Tuning a nanobody against an archaeal DNA polymerase subunit

The starting design is a 125-residue nanobody that meets its target mainly through CDR3, with help from CDR2. The target is DNA polymerase subunit beta from Acidianus, possibly a single domain of it. Every structure and outcome here is computed, not measured.

Target sequence: MAEDLIRRLEELVSKYDFMFSDFVEKYKTEFPKSTLILFGSRGRGTNRPSSDFDLLSIFERVEDRFLLASKILSLSPFLPIDIIVITKDELKERIIMQMLKEGCKSVYDGLSLNLCK

Starting design: DVQLVESGGGSVQAGGSLRLSCAASGKTSSISMMGWFRQAPGKEREGVAAGAVGGPLTYYADSVKGRFTVSLDNAENTVYLQMNSLKPEDTALYYCAAQTYRYIFSLKPEFYDYWGQGTQVTVSS

Backbone model:
Amino acid sequence: MAEDLIRRLEELVSKYDFMFSDFVEKYKTEFPKSTLILFGSRGRGTNRPSSDFDLLSIFERVEDRFLLASKILSLSPFLPIDIIVITKDELKERIIMQMLKEGCKSVYDGLSLNLCK
Amino acid sequence: DVQLVESGGGSVQAGGSLRLSCAASGKTSSISMMGWFRQAPGKEREGVAAGAVGGPLTYYADSVKGRFTVSLDNAENTVYLQMNSLKPEDTALYYCAAQTYRYIFSLKPEFYDYWGQGTQVTVSS
């Protein structure tokens, strides 16, 4: 019972690590002029293996926020992603600042914002 | 302010279907997403399904994918949850919720500002 649960959790971690790496490479290719931040429990390093990937995607300008979010999510449709899509000017929003203060990791920094650490 | 009123809850046998409705009134032009959350006794409130107002983006909890469908009627400011193939595990108080953050696309309850009073769904085996 405990060994079966541990094995299932290890398989999930390996699967998500591969899927996330693949997602990040596709993201860099599609959105080179952007910054991608991992926040939430995964950004703090306190996550469970099944935790969502909480992502903050930052652009200079955003014309259609829903379309852009949909395009980002489509890069890995089976990865459990929560997405926030903002412009640089929206970084000053209190809820965004609080999320970053709680802990984050810069996964790709195409805008050279140097936000985490 | 936004007010949310749920309807459509009730009791059903396992395998059955229910359709929940939630009408929003008040300053509804600020709403960016509407969705459904549930809380079973002794458990934390969890996201079930949500959709973006004015766009095709939808989110579903893994436990309900393929069984539940969220839809929005933007003209009526109403969100629906079609629940098919119901299981006893779906028994909970179901809440309608709305968020006004135009840039957050999530099923996490902390991002939703407005909540209904809830409608009970009971699925018997």

Numbering runs sequentially along each chain, not by an antibody scheme. The binder's Tyr103 and Phe105 form backbone hydrogen bonds with Val85 and Ile83 on a target strand. Nearby, CDR3 touches nonpolar and acidic side chains, while CDR2 rests against the target's helical Phe66 and Leu73. Each variant is built on, and compared with, the best design so far.

1. Q: What does arginine in place of the binder's Glu110, in CDR3, do? A: The variant ranks better and is carried forward. Glutamate has no steady partner, whereas arginine forms a salt bridge with the target's Glu102, though the binder's Tyr103 loses touch with Ile95. Removing a negative charge near Glu102 may matter as much as the bridge.

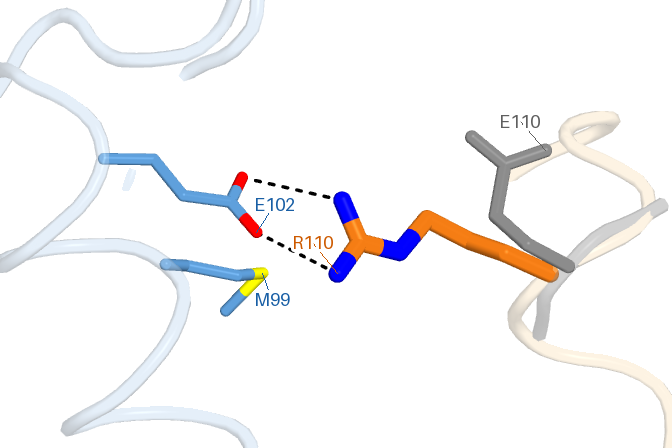
Arginine (orange) in place of Glu110 (gray), with the target's Met99 and Glu102 (blue). Here and below, any dashes link polar atoms that lie close in one sampled model; the text counts only contacts that most of the models share.

2. Q: How does histidine in place of Tyr103 fare? A: It ranks far worse. Tyrosine lies against the target's Arg65, Ile86 and Ile96, but the histidine variant cannot be placed reliably. A smaller, more polar ring probably covers these side chains poorly.

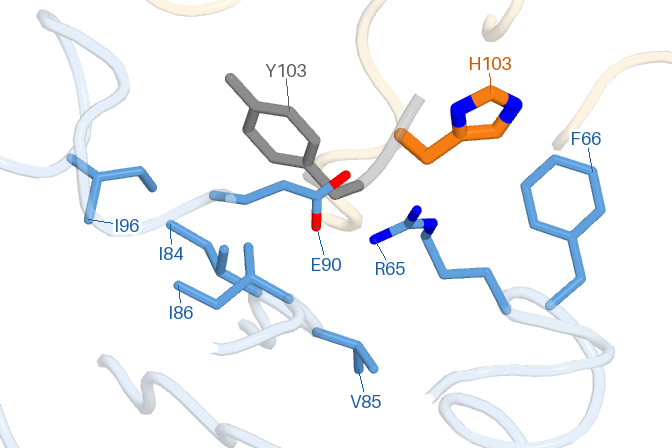
Histidine in place of Tyr103, overlaid on the earlier pose, near the target's Arg65, Ile86 and Ile96.

3. Q: And aspartate in place of Tyr101, also in CDR3? A: The ranking is far worse. Tyrosine covers the target's Ile95, and with aspartate no dependable pose emerges. A short, charged side chain seems ill suited to that nonpolar spot.

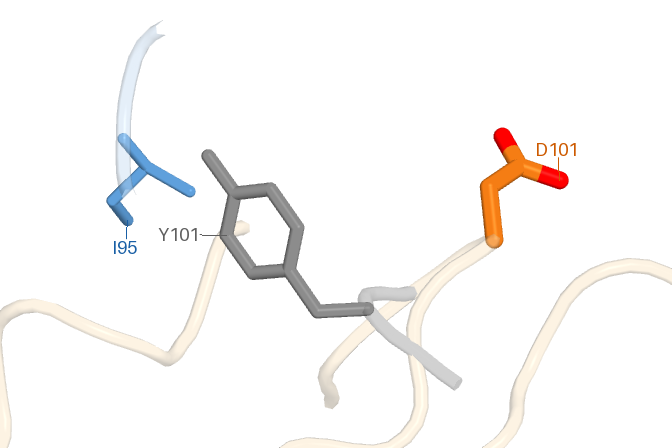
Aspartate in place of Tyr101, overlaid on the earlier pose, beside the target's Ile95.

4. Q: What happens with leucine in place of CDR3's Phe111? A: This ranks far worse. Phenylalanine rests on the target's helical Ile95 and Met99, while the variant's position is uncertain. Leucine is also nonpolar, so the ring's breadth probably matters.

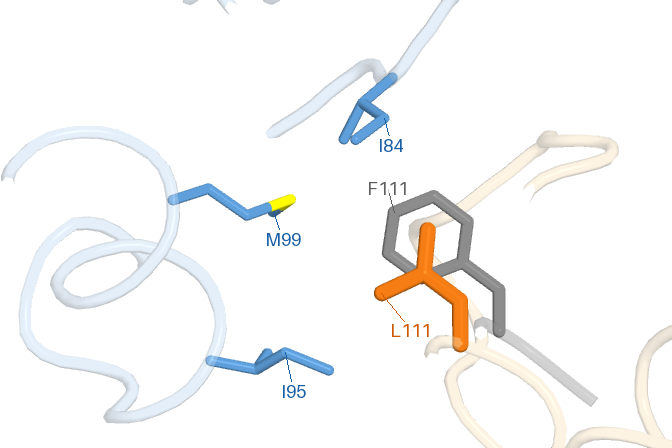
Leucine in place of Phe111, with the target's Ile84, Ile95 and Met99.

5. Q: What about asparagine in place of Lys108 in CDR3? A: The variant ranks worse. Lysine forms salt bridges with the target's Asp52, Asp54 and Asp82. Neutral asparagine cannot balance that cluster, which may be why no clear pose is found.

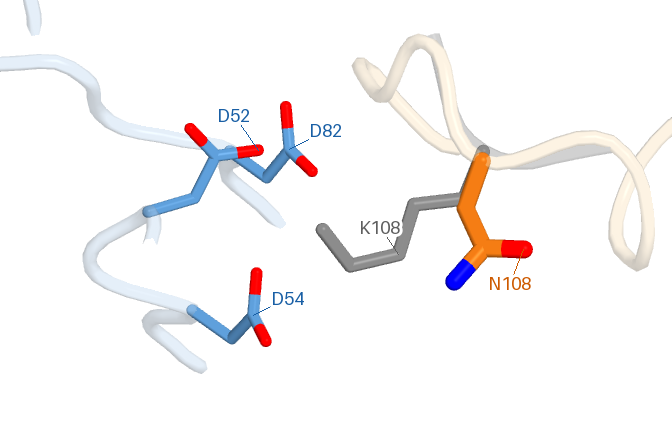
Asparagine in place of Lys108, overlaid on the earlier pose, facing the target's Asp52, Asp54 and Asp82.

6. Q: How does phenylalanine in place of Tyr103 compare? A: It ranks worse. The ring keeps tyrosine's contacts and also touches the target's Glu93. However, the binder's Phe105 loses side-chain contact with Ile83 and Val85, and its Ser106 no longer nestles against Asp82. Removing the hydroxyl may subtly shift the loop.

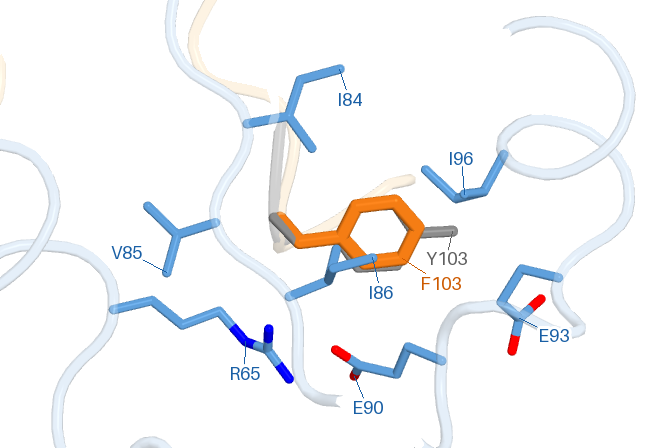
Phenylalanine in place of Tyr103, with the target's Arg65, Ile86, Glu93 and Ile96.

7. Q: What comes of lysine in place of Leu107 in CDR3? A: The result ranks worse. Leucine only grazes the target's Asp82, whereas lysine gains a salt bridge with Asp52 and a backbone hydrogen bond to Asp82. The binder's Phe111 also reaches Ile84. Yet Phe105 and Ser106 lose the same contacts as in the previous variant, which may outweigh the gains.

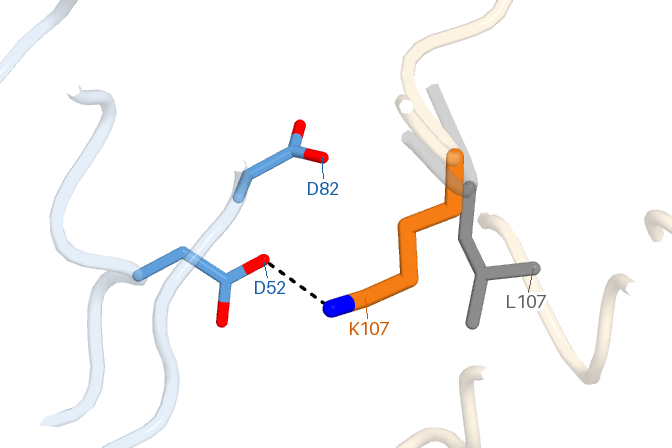
Lysine in place of Leu107, with the target's Asp52 and Asp82.

8. Q: How does leucine in place of CDR3's Ile104 do? A: It ranks worse. Isoleucine touches the target's Ile84 and Ile95, while the leucine variant has no trustworthy placement. The two are equal in size, so shape is the likely cause: isoleucine branches next to the backbone, which suits strands.

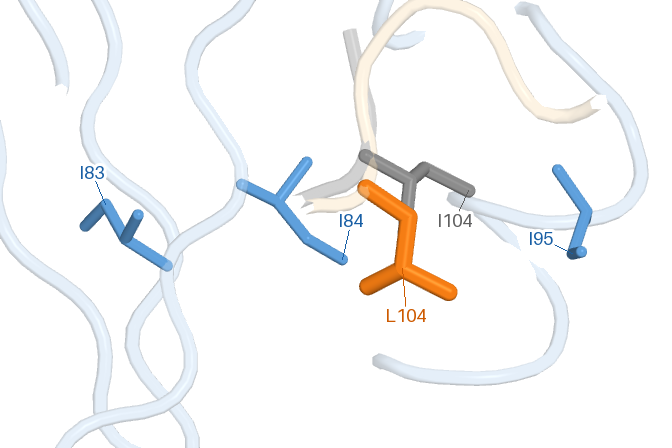
Leucine in place of Ile104, with the target's Ile83, Ile84 and Ile95.

9. Q: What follows from tyrosine in place of Phe105? A: A worse ranking. The ring still meets the target's Arg65, Phe66 and Ala69, keeps the backbone pairing and adds a hydrogen bond to Phe66's backbone. It loses side-chain contact with Ile83 and Val85, however, and the binder's Ser106 sits less snugly on Asp82. The hydroxyl may draw the ring away from the strand.

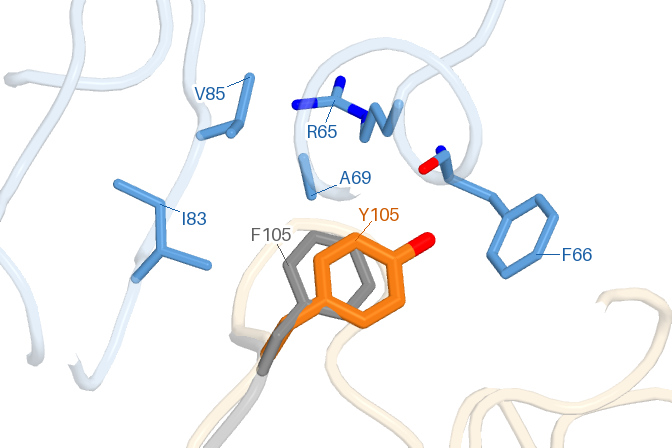
Tyrosine in place of Phe105, among the target's Arg65, Phe66, Ala69, Ile83 and Val85.

10. Q: And valine in place of Ile104? A: This variant ranks far worse, and its pose is unresolved. Valine keeps the branching but is a carbon shorter. Taken with leucine, this suggests that touching the target's Ile84 and Ile95 takes both isoleucine's shape and its reach.

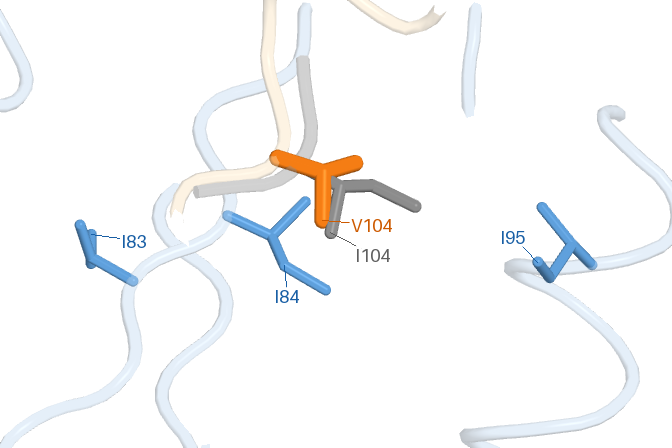
Valine in place of Ile104, with the target's Ile83, Ile84 and Ile95.

11. Q: What does phenylalanine in place of Tyr59, in CDR2, do? A: It ranks better and joins Arg110 in the best design so far. Either ring lies against the target's Leu73, and the binder's Leu57 now reaches Phe66. Dropping the hydroxyl may let CDR2 settle onto this nonpolar helix face.

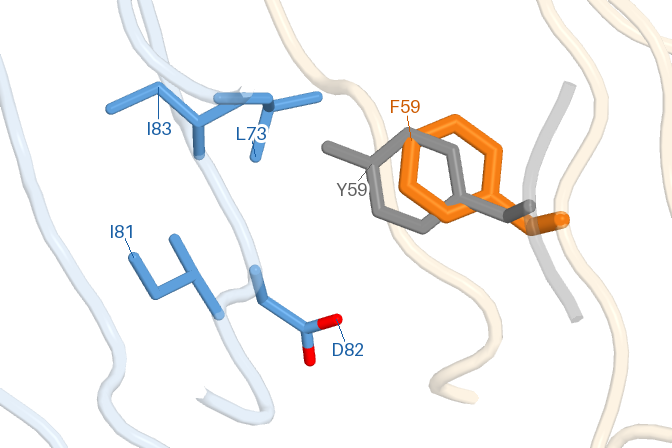
Phenylalanine in place of Tyr59, near the target's Leu73 and Ile81.

12. Q: How does serine in place of Arg110 fare? A: It ranks about the same, and arginine stays. The salt bridge to the target's Glu102 disappears, as does the binder's Lys108 bridge to Asp52. Meanwhile its Leu57 trades Phe66 for Ser70, and Tyr103 gains Ile84. The Glu102 bridge thus looks dispensable, so the earlier gain may owe more to losing glutamate.

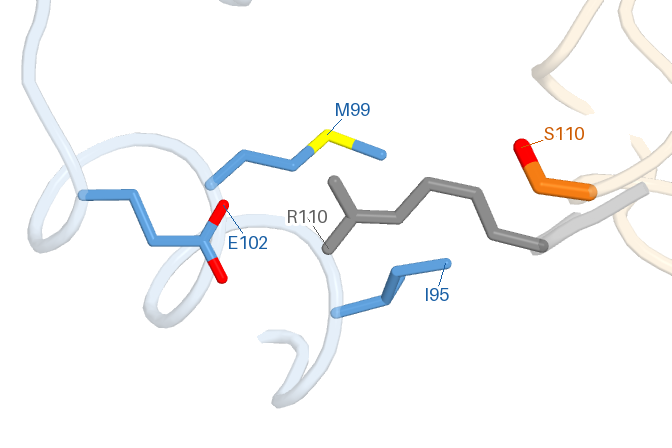
Serine in place of Arg110, with the target's Ile95, Met99 and Glu102.

13. Q: What about methionine in place of Phe105? A: The variant ranks far worse, with no reliable pose. Phenylalanine sits among the target's Arg65, Phe66, Ala69 and Ile83, a space that a slim, flexible chain probably fills less well.

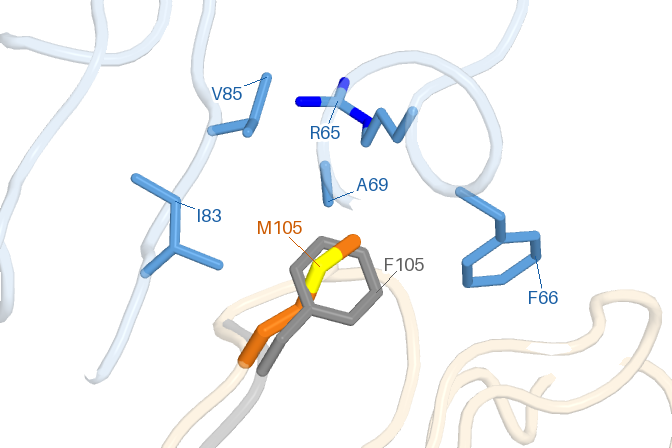
Methionine in place of Phe105, among the target's Arg65, Phe66, Ala69 and Ile83.

14. Q: With Phe59 present, how does asparagine in place of Lys108 do? A: It ranks far worse. The variant again cannot be placed with confidence, strengthening the inference that the target's Asp52, Asp54 and Asp82 need lysine's charge and reach.

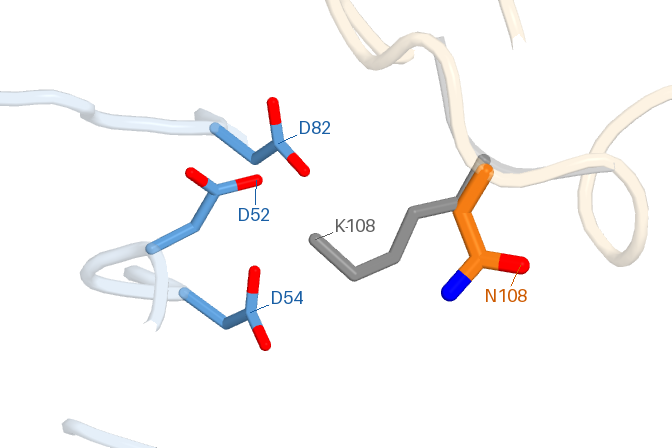
Asparagine in place of Lys108, overlaid on the earlier pose, beside the target's Asp52, Asp54 and Asp82.

15. Q: With Phe59 present, how does lysine in place of Leu107 do? A: This time it ranks better, and it is kept. Where leucine merely brushes the target's Asp82, lysine again bridges to Asp52, now with no contacts lost elsewhere. The charge appears useful when the neighboring fit holds, though the contacts do not show why Phe59 would make the difference.

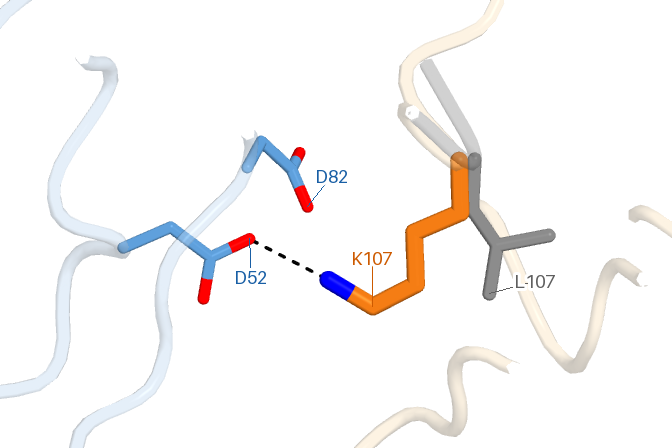
Lysine in place of Leu107, beside the target's Asp52 and Asp82.

16. Q: What happens with isoleucine in place of Arg110? A: It ranks far worse, and no clear pose emerges. Losing the bridge to the target's Glu102 cannot alone explain this, since serine was tolerated. A branched, nonpolar side chain may disturb the loop.

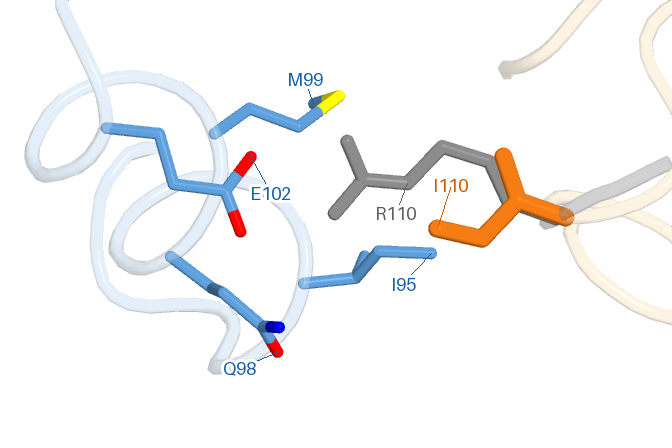
Isoleucine in place of Arg110, with the target's Gln98, Met99 and Glu102.

17. Q: What does serine in place of Pro56, in CDR2, do? A: The ranking is far worse. Proline leans on the target's Phe66, while serine finds no lasting partner. The binder's Lys107 gains a salt bridge with Asp82, but its Tyr103 loses a hydrogen bond to Glu93. Proline probably supplies both nonpolar contact and loop stiffness.

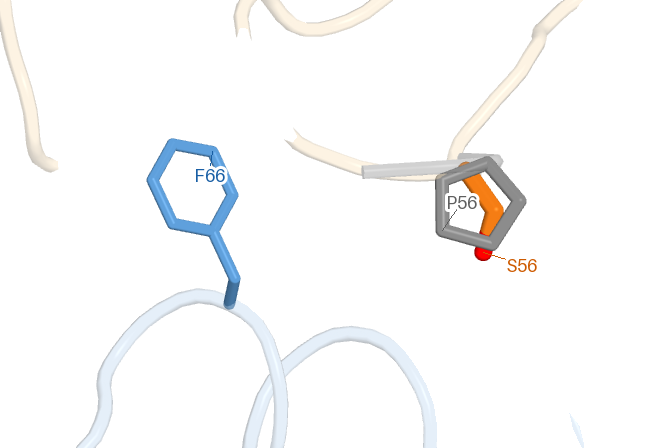
Serine in place of Pro56, with the target's Phe66.

The best design overall comes from variant 15 and carries Phe59, Lys107 and Arg110. It ranks far better than the start, and its predicted interface is moderately confident.

Final design: DVQLVESGGGSVQAGGSLRLSCAASGKTSSISMMGWFRQAPGKEREGVAAGAVGGPLTFYADSVKGRFTVSLDNAENTVYLQMNSLKPEDTALYYCAAQTYRYIFSKKPRFYDYWGQGTQVTVSS

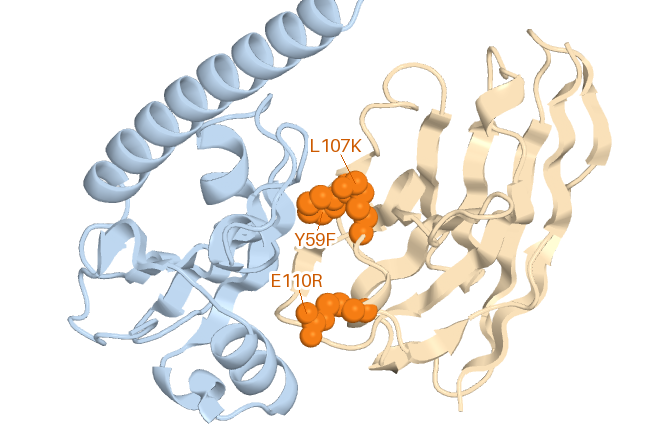
The final complex, with the target pale blue, the binder pale orange and the substituted side chains as orange spheres.

The predictions favor a CDR3 that pairs with the target's strand at Ile83 and Val85, carrying tyrosine at binder position 103, isoleucine at 104 and phenylalanine at 105. They favor aromatic rings at 101 and 111 over the target's Ile95, with 111 also covering Met99. In CDR2, Pro56 and Phe59 suit the target's nonpolar Phe66 and Leu73. The target's aspartate cluster calls for lysine at 108 and, with Phe59 present, at 107. Position 110 accepts arginine or serine, but does less well with glutamate and poorly with isoleucine.

The predictions disfavor shrinking or reshaping the nonpolar core, neutralizing Lys108, and gaining a polar bond at the cost of close contact along the strand.